# Fitting a minibinder to a GTA-gp10 family protein

A surface that mixes oily side chains with charged ones poses two chemical problems at once: a binder has to cover the hydrophobic groups while leaving each charge with either water or a partner. This site, on a GTA-gp10 family protein from Shimia thalassica, combined helices bearing aromatic and aliphatic residues with a loop rich in glutamate.

The target sequence, possibly one domain of the protein: MSILKEAPRGGVLEEVGGQRRPLLLKTEGIETFEDTHRAIYEVYDGLFGRSAKPKSKEVRDLIALGLVGGGMPTAEADAIVEGFGPKDLPGLLKVAQAMVGIAFHPDVEDQLDDYEGEENALEKPQANPS

The starting 72-residue minibinder: MSESVKELIKRFIRKFSKILRENRDLRLIVFLLLDAEEEGGDPEAVERELEKYLRAGGDPEAVRALKKILRE

Computed backbone of the complex, before any changes:
């Protein structure tokens, strides 16, 4: 079973706090993030090297909001990310990149899902007309 | 990004889809490449990440393919 198959649509399944957890950056999470921090597109640019790197608080908040979007209660998500120390930040940065990257590139997700169907069973490649 | 570069990236995703589904680092490089082609990103950052991927035991065919696209 592929990692993308077990993730929520538009999201990812990544190791956070020693467990593989679903993360999904929903519109509500983006809006909450922007109320506290900067525009999500600026953070995207920072995550991918085109602008100022995100602050650790921005990375932690993105992960918490992703966990909430993936179904975790807010208080639990906050407690998990508050438990991380500086040693954890490089790993959290990669999780944020993966989550935000998929959210902003749904065509890549669509292509990967289409080609998985072709690889597993070459019977019927189209189940969805678009 | 030109239409031909978009098609090259689509062909790459098709050819390497199995690795891309299983390897987060290669997916992140694809996202970097898409940004480098569309929004004035940093092609040197793509090259650095490709070298890291290769040194970590990554697929040299995928690296060569992405480098060809980057030169477009």
């Amino acid at each position: 079973m592929s990692i993308l198959k077990e993730a929520p649509r538009g999201g990812v399944l990544e190791e956070v706090g020693g467990q593989r957890r679903p993360l999904l950056l929903k519109t509500e999470g983006i809006e909450t993030f922007e109320d506290t921090h900067r525009a999500i597109y600026e953070v995207y640019d920072g995550l991918f090297g085109r602008s100022a790197k995100p602050k650790s608080k921005e990375v932690r908040d993105l992960i918490a909001l992703g966990l909430v979007g993936g179904g975790m209660p807010t208080a639990e998500a906050d407690a998990i990310v508050e438990g991380f120390g500086p040693k954890d930040l490089p790993g959290l940065l990669k999780v944020a990149q993966a989550m935000v990257g998929i959210a902003f590139h749904p065509d890549v997700e669509d292509q990967l899902d289409d080609y998985e169907g072709e690889e597993n069973a070459l019977e019927k490649p189209q189940a969805n007309p678009s | 990004m030109s239409e031909s570069v978009k098609e090259l990236i689509k062909r790459f995703i098709r050819k390497f889809s199995k690795i891309l589904r299983e390897n987060r680092d290669l997916r992140l490089i694809v996202f970097l490449l898409l940004d480098a082609e569309e929004e004035g990103g940093d092609p040197e950052a793509v090259e650095r990440e490709l070298e890291k991927y290769l040194r970590a035991g990554g697929d040299p065919e995928a690296v060569r393919a992405l480098k060809k696209i980057l030169r477009e």

All structures and outcomes here reflect a computer model's view of the interface, and none was measured in a laboratory. A script chose the substitutions, and each mutant was built from and compared with the best design so far, called the baseline.

## 1. R14L+E39Y

Binder R14 lay against target Y115 and formed a salt bridge with E118, while binder E39 touched target R50. The R14L+E39Y mutant was predicted to bind worse. It could not be placed reliably on the target, so its contacts were unknown, but leucine could not have kept the salt bridge.

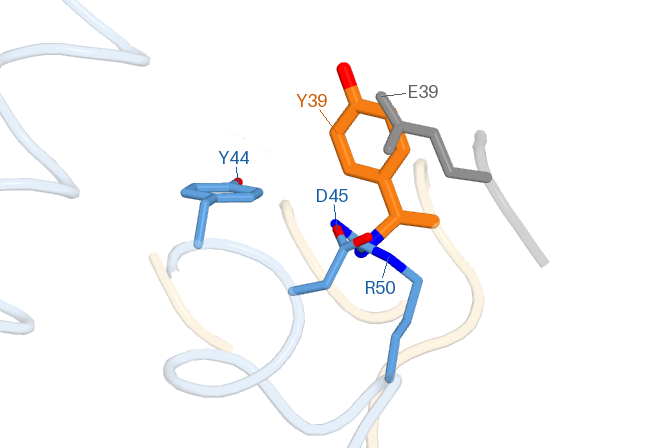
E39Y is shown near target Y44, D45 and R50, with the old side chain gray, the new one orange and target residues blue. In every panel, a dashed line is a polar contact in that particular model; a bond that most other predictions lack is treated as absent in the text.

## 2. I13H+E39N

Binder I13, in helix 1, nestled among target V108, Q111, L112 and Y115, and binder E39 met target R50. I13H+E39N was likely a major setback. No dependable pose emerged. Polar histidine may have suited that largely hydrophobic patch poorly, though its effect could not be separated from that of E39N.

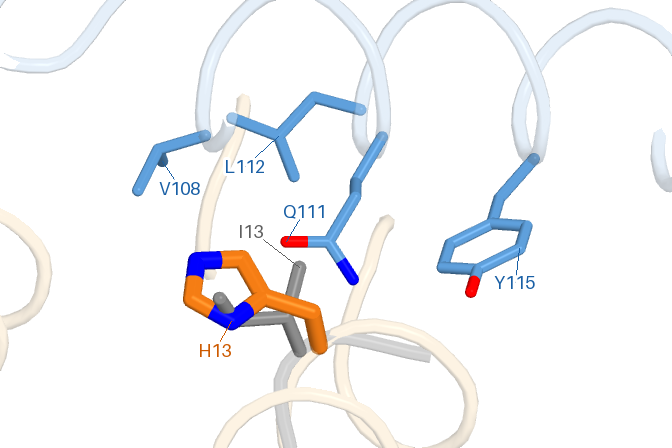
I13H is laid onto the earlier pose beside target V108, Q111, L112 and Y115.

## 3. K10I+K18F+R21K+L28P

Binder R21 hydrogen-bonded to the target's L112 backbone and paired with E119, and binder L28 touched target Q97. The binder's K10 and K18 only grazed the surface. With these four substitutions, predicted engagement was severely impaired. The arrangement was uncertain, but proline, lacking a backbone amide hydrogen, plausibly disrupted helix 2.

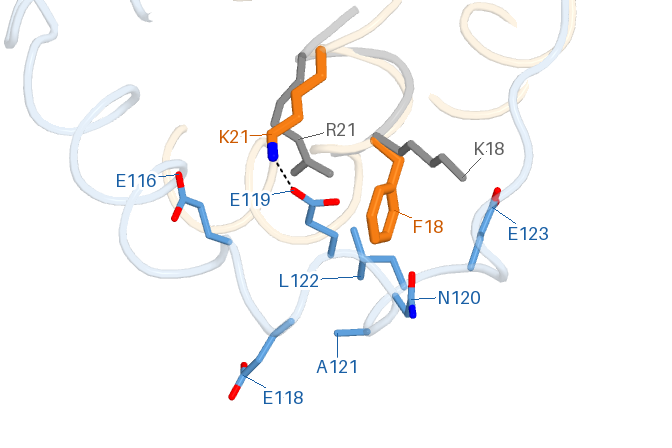
R21K and K18F are shown with the target loop around E116, E119 and L122.

## 4. R14P+L20I+L28F+F31I

Binder R14, L20 and L28 touched target Y115, L112 and Q97, respectively, while binder F31 sat among target F48, G101, I102, H105 and V108. The computed change in binding was a large decrease. No trustworthy pose was found. A proline in helix 1 and the loss of a well-surrounded aromatic ring were both reasonable suspects.

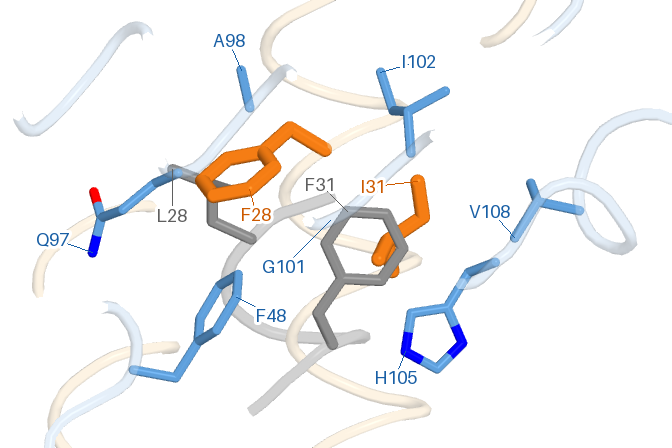
F31I and L28F appear with target F48, Q97, I102, H105 and V108.

## 5. K10Q+R14D+K18A+R27K

Binder R14 paired with target E118, whereas binder K10, K18 and R27 made only glancing contacts. This mutant was predicted to bind less well. Its placement remained unresolved, although an aspartate at position 14 could have turned attraction to the acidic target loop into repulsion.

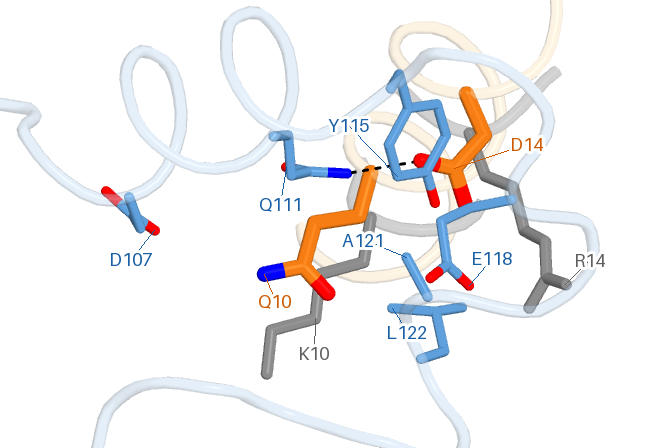
R14D and K10Q are drawn near target Q111, Y115 and E118.

## 6. R14F+F31I

Binder R14 reached target Y115 and E118, and binder F31 covered the patch around target G101. R14F+F31I was likely a step backward. There was no reliable complex to inspect. Phenylalanine offered no charge for target E118, and isoleucine no flat ring for the patch, so either could have been responsible.

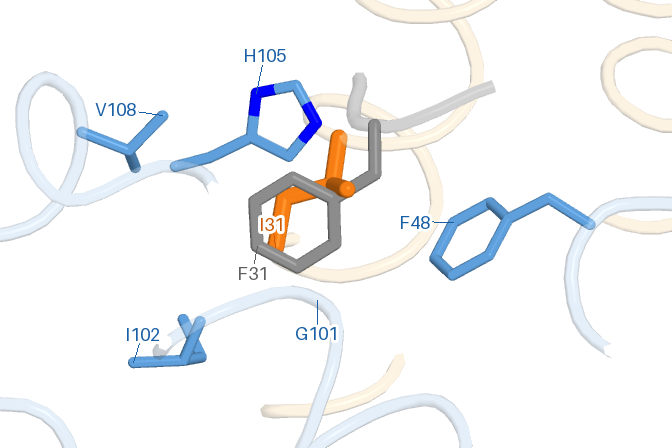
F31I is shown among target F48, G101, I102, H105 and V108.

## 7. R24K+D35E

In helix 2, binder R24 formed a salt bridge with target E14 and touched K94 and A98, while binder D35 hydrogen-bonded to target Y44. With R24K+D35E, predicted engagement was roughly preserved, and the starting design remained the baseline.

Binder K24 kept the bridge but lost target K94. Binder E35 kept its hydrogen bond, added another to target H105 and paired with target R50. These extra contacts brought no clear gain, perhaps because ordering a longer side chain has a cost.

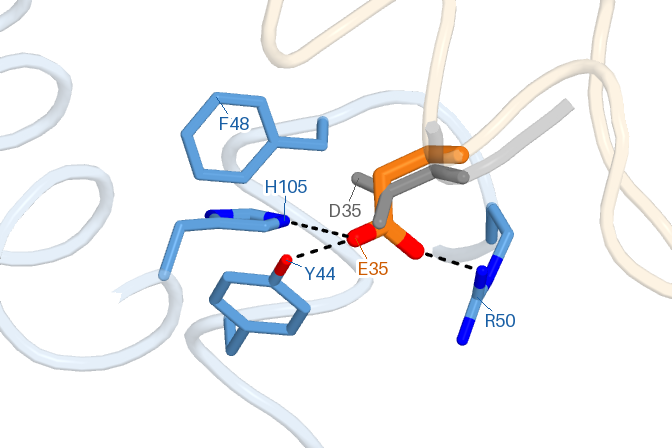
D35E appears beside target Y44, F48, R50 and H105.

## 8. R24K+D25E

Binder R24 and D25 formed neighboring salt bridges with target E14 and K94, respectively. Computed binding decreased for R24K+D25E, and no convincing pose emerged. Since R24K had been tolerated alongside D35E, suspicion fell on the longer acid at position 25, although D35E might have masked a cost of the lysine.

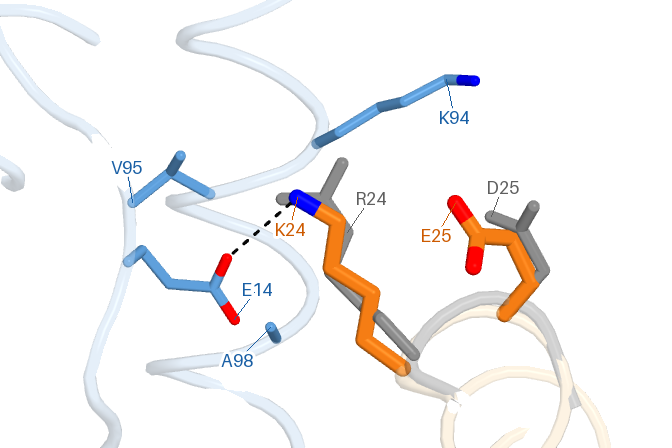
R24K and D25E are drawn with target E14, K94, V95 and A98.

## 9. K15R+N23D

Neither binder K15, in helix 1, nor N23, in the following loop, had a steady partner on the target. The K15R+N23D mutant was predicted to bind better and became the baseline. The new residues had no steady partners either, so direct contacts did not explain the gain.

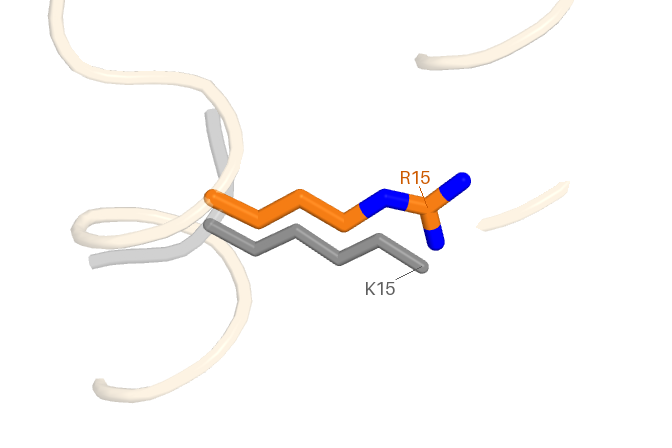
K15R is shown with no target residue near enough to draw.

## 10. R21K+E61A

Binder R21 engaged the target's L112 backbone, E116 and E119, while binder E61, in helix 4, had no lasting contact. R21K+E61A was likely a setback.

Binder K21 merely rested on target L112, and A61 remained unengaged. Links from binder R14 and S17 to target E118 and E119 also disappeared. Lysine kept the charge, but probably could not reproduce the reach and hydrogen bonding of arginine's guanidinium group.

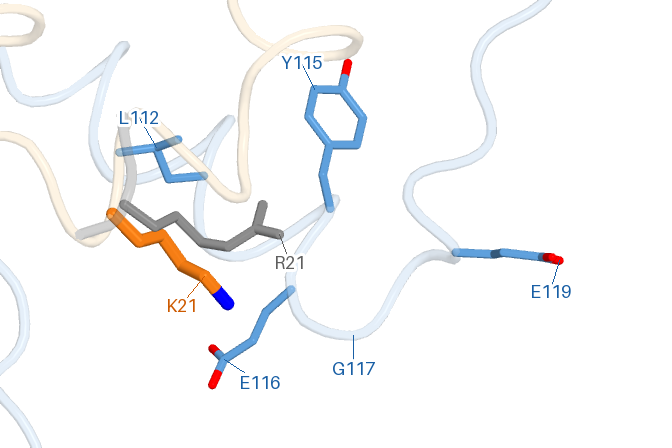
R21K appears near target L112, Y115, E116 and E119.

## 11. I13L+K52N

In this baseline, binder I13 touched target Q111, L112 and Y115, and binder K52, in helix 3, had no stable contact. With I13L+K52N, engagement was expected to be impaired.

Binder L13 met target V108 and Q111 but left L112 and Y115, and binder R21 also lost its packing against target L112. Binder N52 found no partner, suggesting that the altered branching at position 13 mattered more.

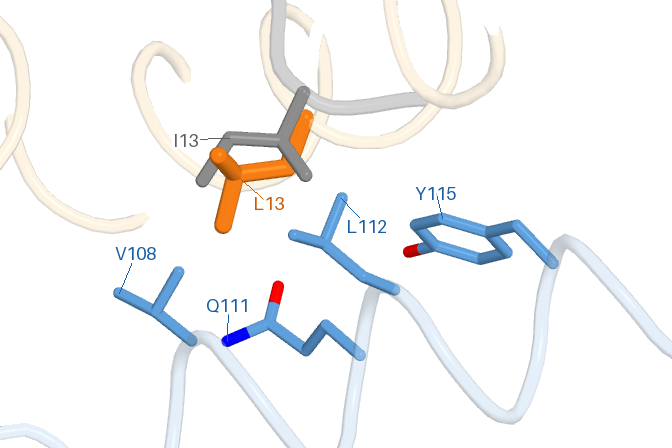
I13L is shown among target V108, Q111, L112 and Y115.

## 12. R14Y+R24M

Binder R14 and R24 each combined packing with a salt bridge, to target E118 and E14, respectively. The predicted effect of R14Y+R24M was a drop in binding.

Binder Y14 still lay against target Y115, and binder M24 touched target E14, K94, V95 and A98. Both bridges were gone, however, as was one between binder E39 and target R50. Neutral packing apparently did not repay the lost charge pairing.

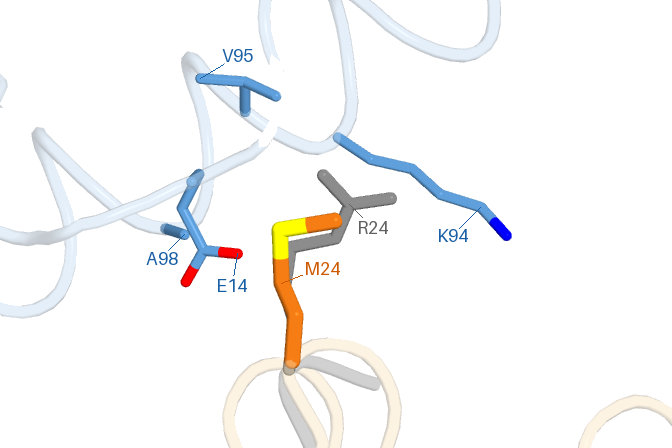
R24M is drawn beside target E14, K94, V95 and A98.

## 13. K10E+L32I+L34N+R64E

Binder K10 brushed target Q111 and Y115, binder L32 and L34 met target F48 and H105, respectively, and binder R64 had no steady partner. This mutant was predicted to bind better and became the baseline.

The pose shifted. Binder E10 settled against target Y115, and binder E64 against target P125. Binder I32 and N34 kept their predecessors' partners, with N34 adding a hydrogen bond to target Q111. Binder R21 gave up its bond to the target backbone but paired with D113. The gain may have come from the whole rearrangement, and no single substitution could be credited.

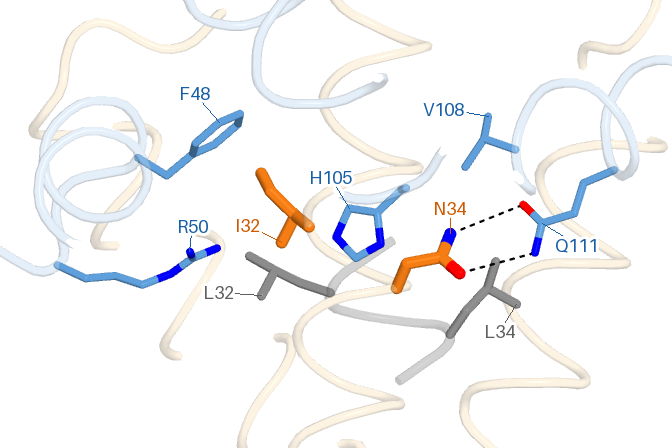
L34N and L32I appear near target F48, H105 and Q111, with the old binder laid onto the new pose.

## 14. K52N+E61A

Binder K52 now lay against target G49 and R50, and binder E61 skimmed target P125. K52N+E61A was likely an improvement and was carried forward.

Binder N52 kept the same neighbors, while A61 met target K124 and A127. Binder I19 and D23 also gained contacts with that loop, which the small alanine may have allowed closer. Both substitutions had appeared in losing mutants, so their value probably depended on their companions or on the pose.

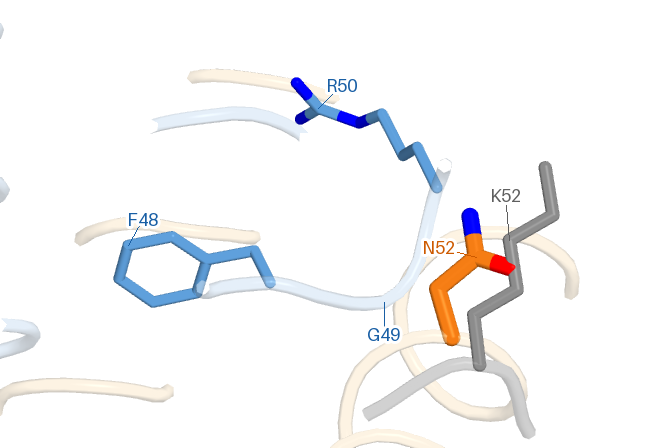
K52N is shown beside target F48, G49 and R50.

## 15. R55V+D59N

Binder R55 hydrogen-bonded to the backbone of target G49, and binder D59 formed a salt bridge with target K124. Once the binder took on R55V+D59N, its modelled engagement weakened.

Binder V55 only grazed target K53, N59 had no steady partner, and other contacts with the acidic loop fell away. The likely cost was that valine lacked a side-chain hydrogen-bond donor and asparagine lacked a charge.

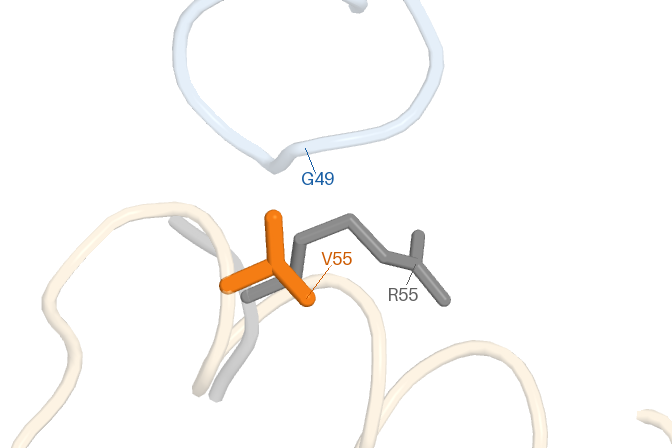
R55V is drawn with target G49.

## 16. E10K+L28P+N34Y+N52Y

Binder E10 touched target Y115, and binder L28 met target F48, Q97 and A98. Binder N34 lay against target H105, and binder N52 against target G49 and R50. Computed binding fell sharply.

Binder K10 and P28 retained only faint contacts, whereas Y52 kept its neighbors and Y34 added target V108 and a hydrogen bond to Q111. Proline in helix 2 was again a plausible, though unisolated, cause.

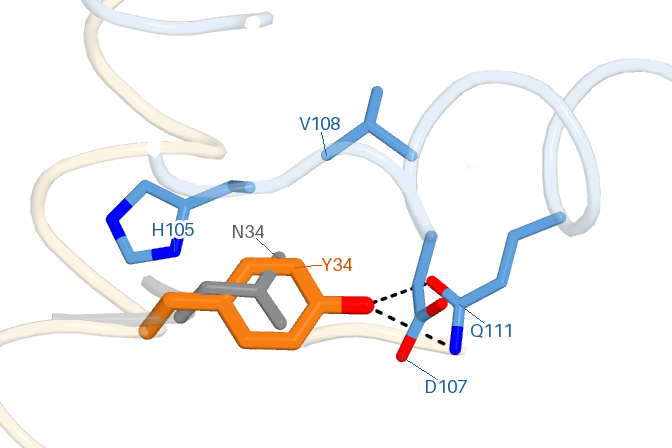
N34Y appears with target H105, D107, V108 and Q111.

## 17. F16Y+L28N

Binder F16 rested on target L122 and E123, and binder L28 on target F48, Q97 and A98. The F16Y+L28N mutant was predicted to bind better and became the baseline.

Binder N28 stayed against target F48 and hydrogen-bonded to Q97, suggesting that an amide suited this partly polar spot. Binder Y16 met target A121, and the backbone hydrogen bond from binder R15 moved from target L122 to A121. Binder K18 and I19 now touched target L122. Either substitution could have supplied the gain.

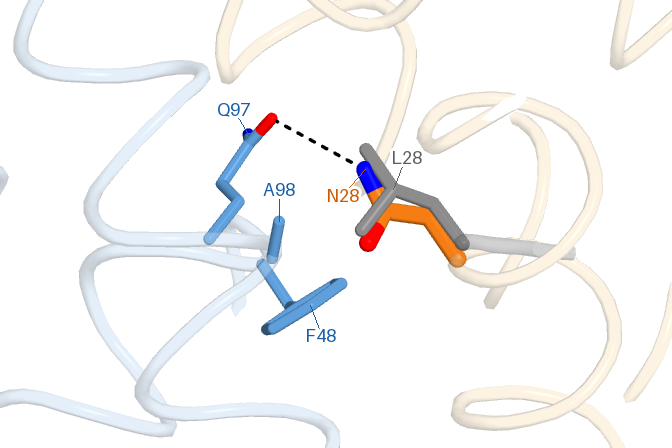
L28N is shown near target F48, Q97 and A98.

## 18. E10F+R15Y+L26Y+F31H

Binder E10, R15 and L26 touched target Y115, N120 and K124, respectively, while binder F31 lay among target G101, I102, H105 and V108. The combination was likely a severe setback. It gave no credible pose. A more polar ring at position 31 may have hurt, as may the bulky aromatics elsewhere.

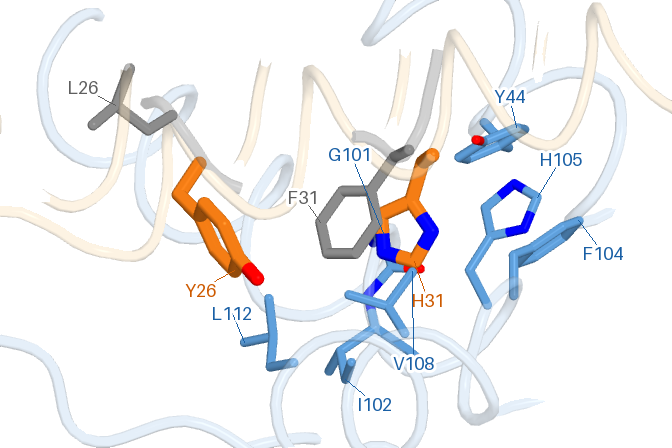
F31H and L26Y are laid onto the earlier pose, with target G101, I102, H105 and V108 among the residues drawn.

## 19. R21E+L26A

Binder R21 touched target L112 and paired with D113, while binder L26 supported target K124. With R21E+L26A, engagement was predicted to be greatly impaired.

Neither new residue held a steady contact, and binder R15, Y16 and K18 lost interactions with the target loop. Reversing a charge near target D113 and trimming the support for K124 probably combined to loosen this region.

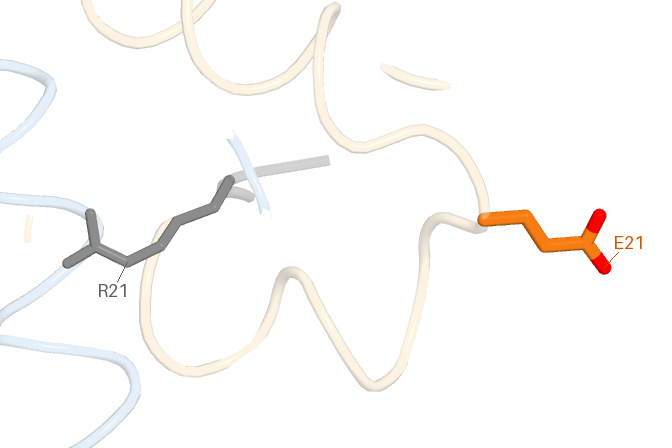
R21E is shown with the old binder laid onto the new pose and no target residue near enough to draw.

## What this target wants from a binder

The best design was mutant 17, which carried K10E+K15R+F16Y+N23D+L28N+L32I+L34N+K52N+E61A+R64E. It was predicted to bind far better than the start, and its interface was modelled with confidence.

Its sequence: MSESVKELIERFIRRYSKILREDRDLRNIVFILNDAEEEGGDPEAVERELENYLRAGGDPAAVEALKKILRE

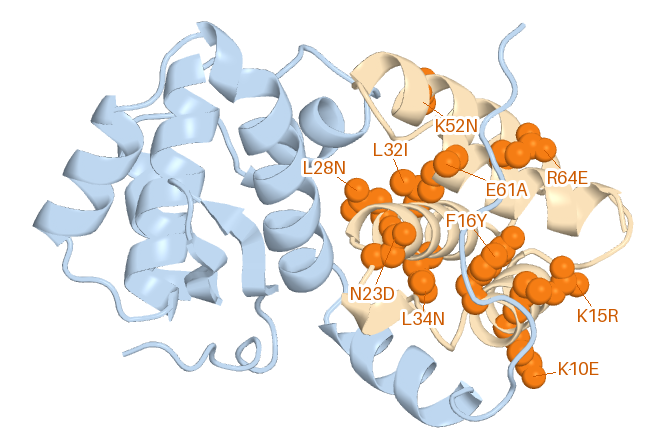
The whole final complex is shown with the target pale blue, the binder pale orange and side chains that differ from the start as orange spheres.

The predictions favored a closely fitted hydrophobic center: isoleucine at binder position 13 against target L112 and Y115, and phenylalanine at 31 against target G101, I102, H105 and V108. Every mutant that replaced either fared worse, though always with other substitutions present. Around this center, the favored design placed binder I32 against target F48 and used binder N28, N34 and D35 to hydrogen-bond with target Q97, Q111 and Y44, respectively.

Farther out, the predictions favored complementary charges: arginine at binder position 21 for target D113, a positive side chain at 24 for target E14, and aspartates at 23, 25 and 59 for target K124. Binder R14 lay against target Y115, binder R55 bonded to the backbone of target G49, and binder residues 15 to 19 held the acidic loop.

The changes to avoid, on this computed evidence, were prolines within helices, removal or reversal of paired charges, and reshaping of the hydrophobic anchors. Even conservative swaps such as I13L and R21K appeared only in mutants with poorer predicted binding, suggesting that this site favored a particular side-chain shape as well as a particular chemistry.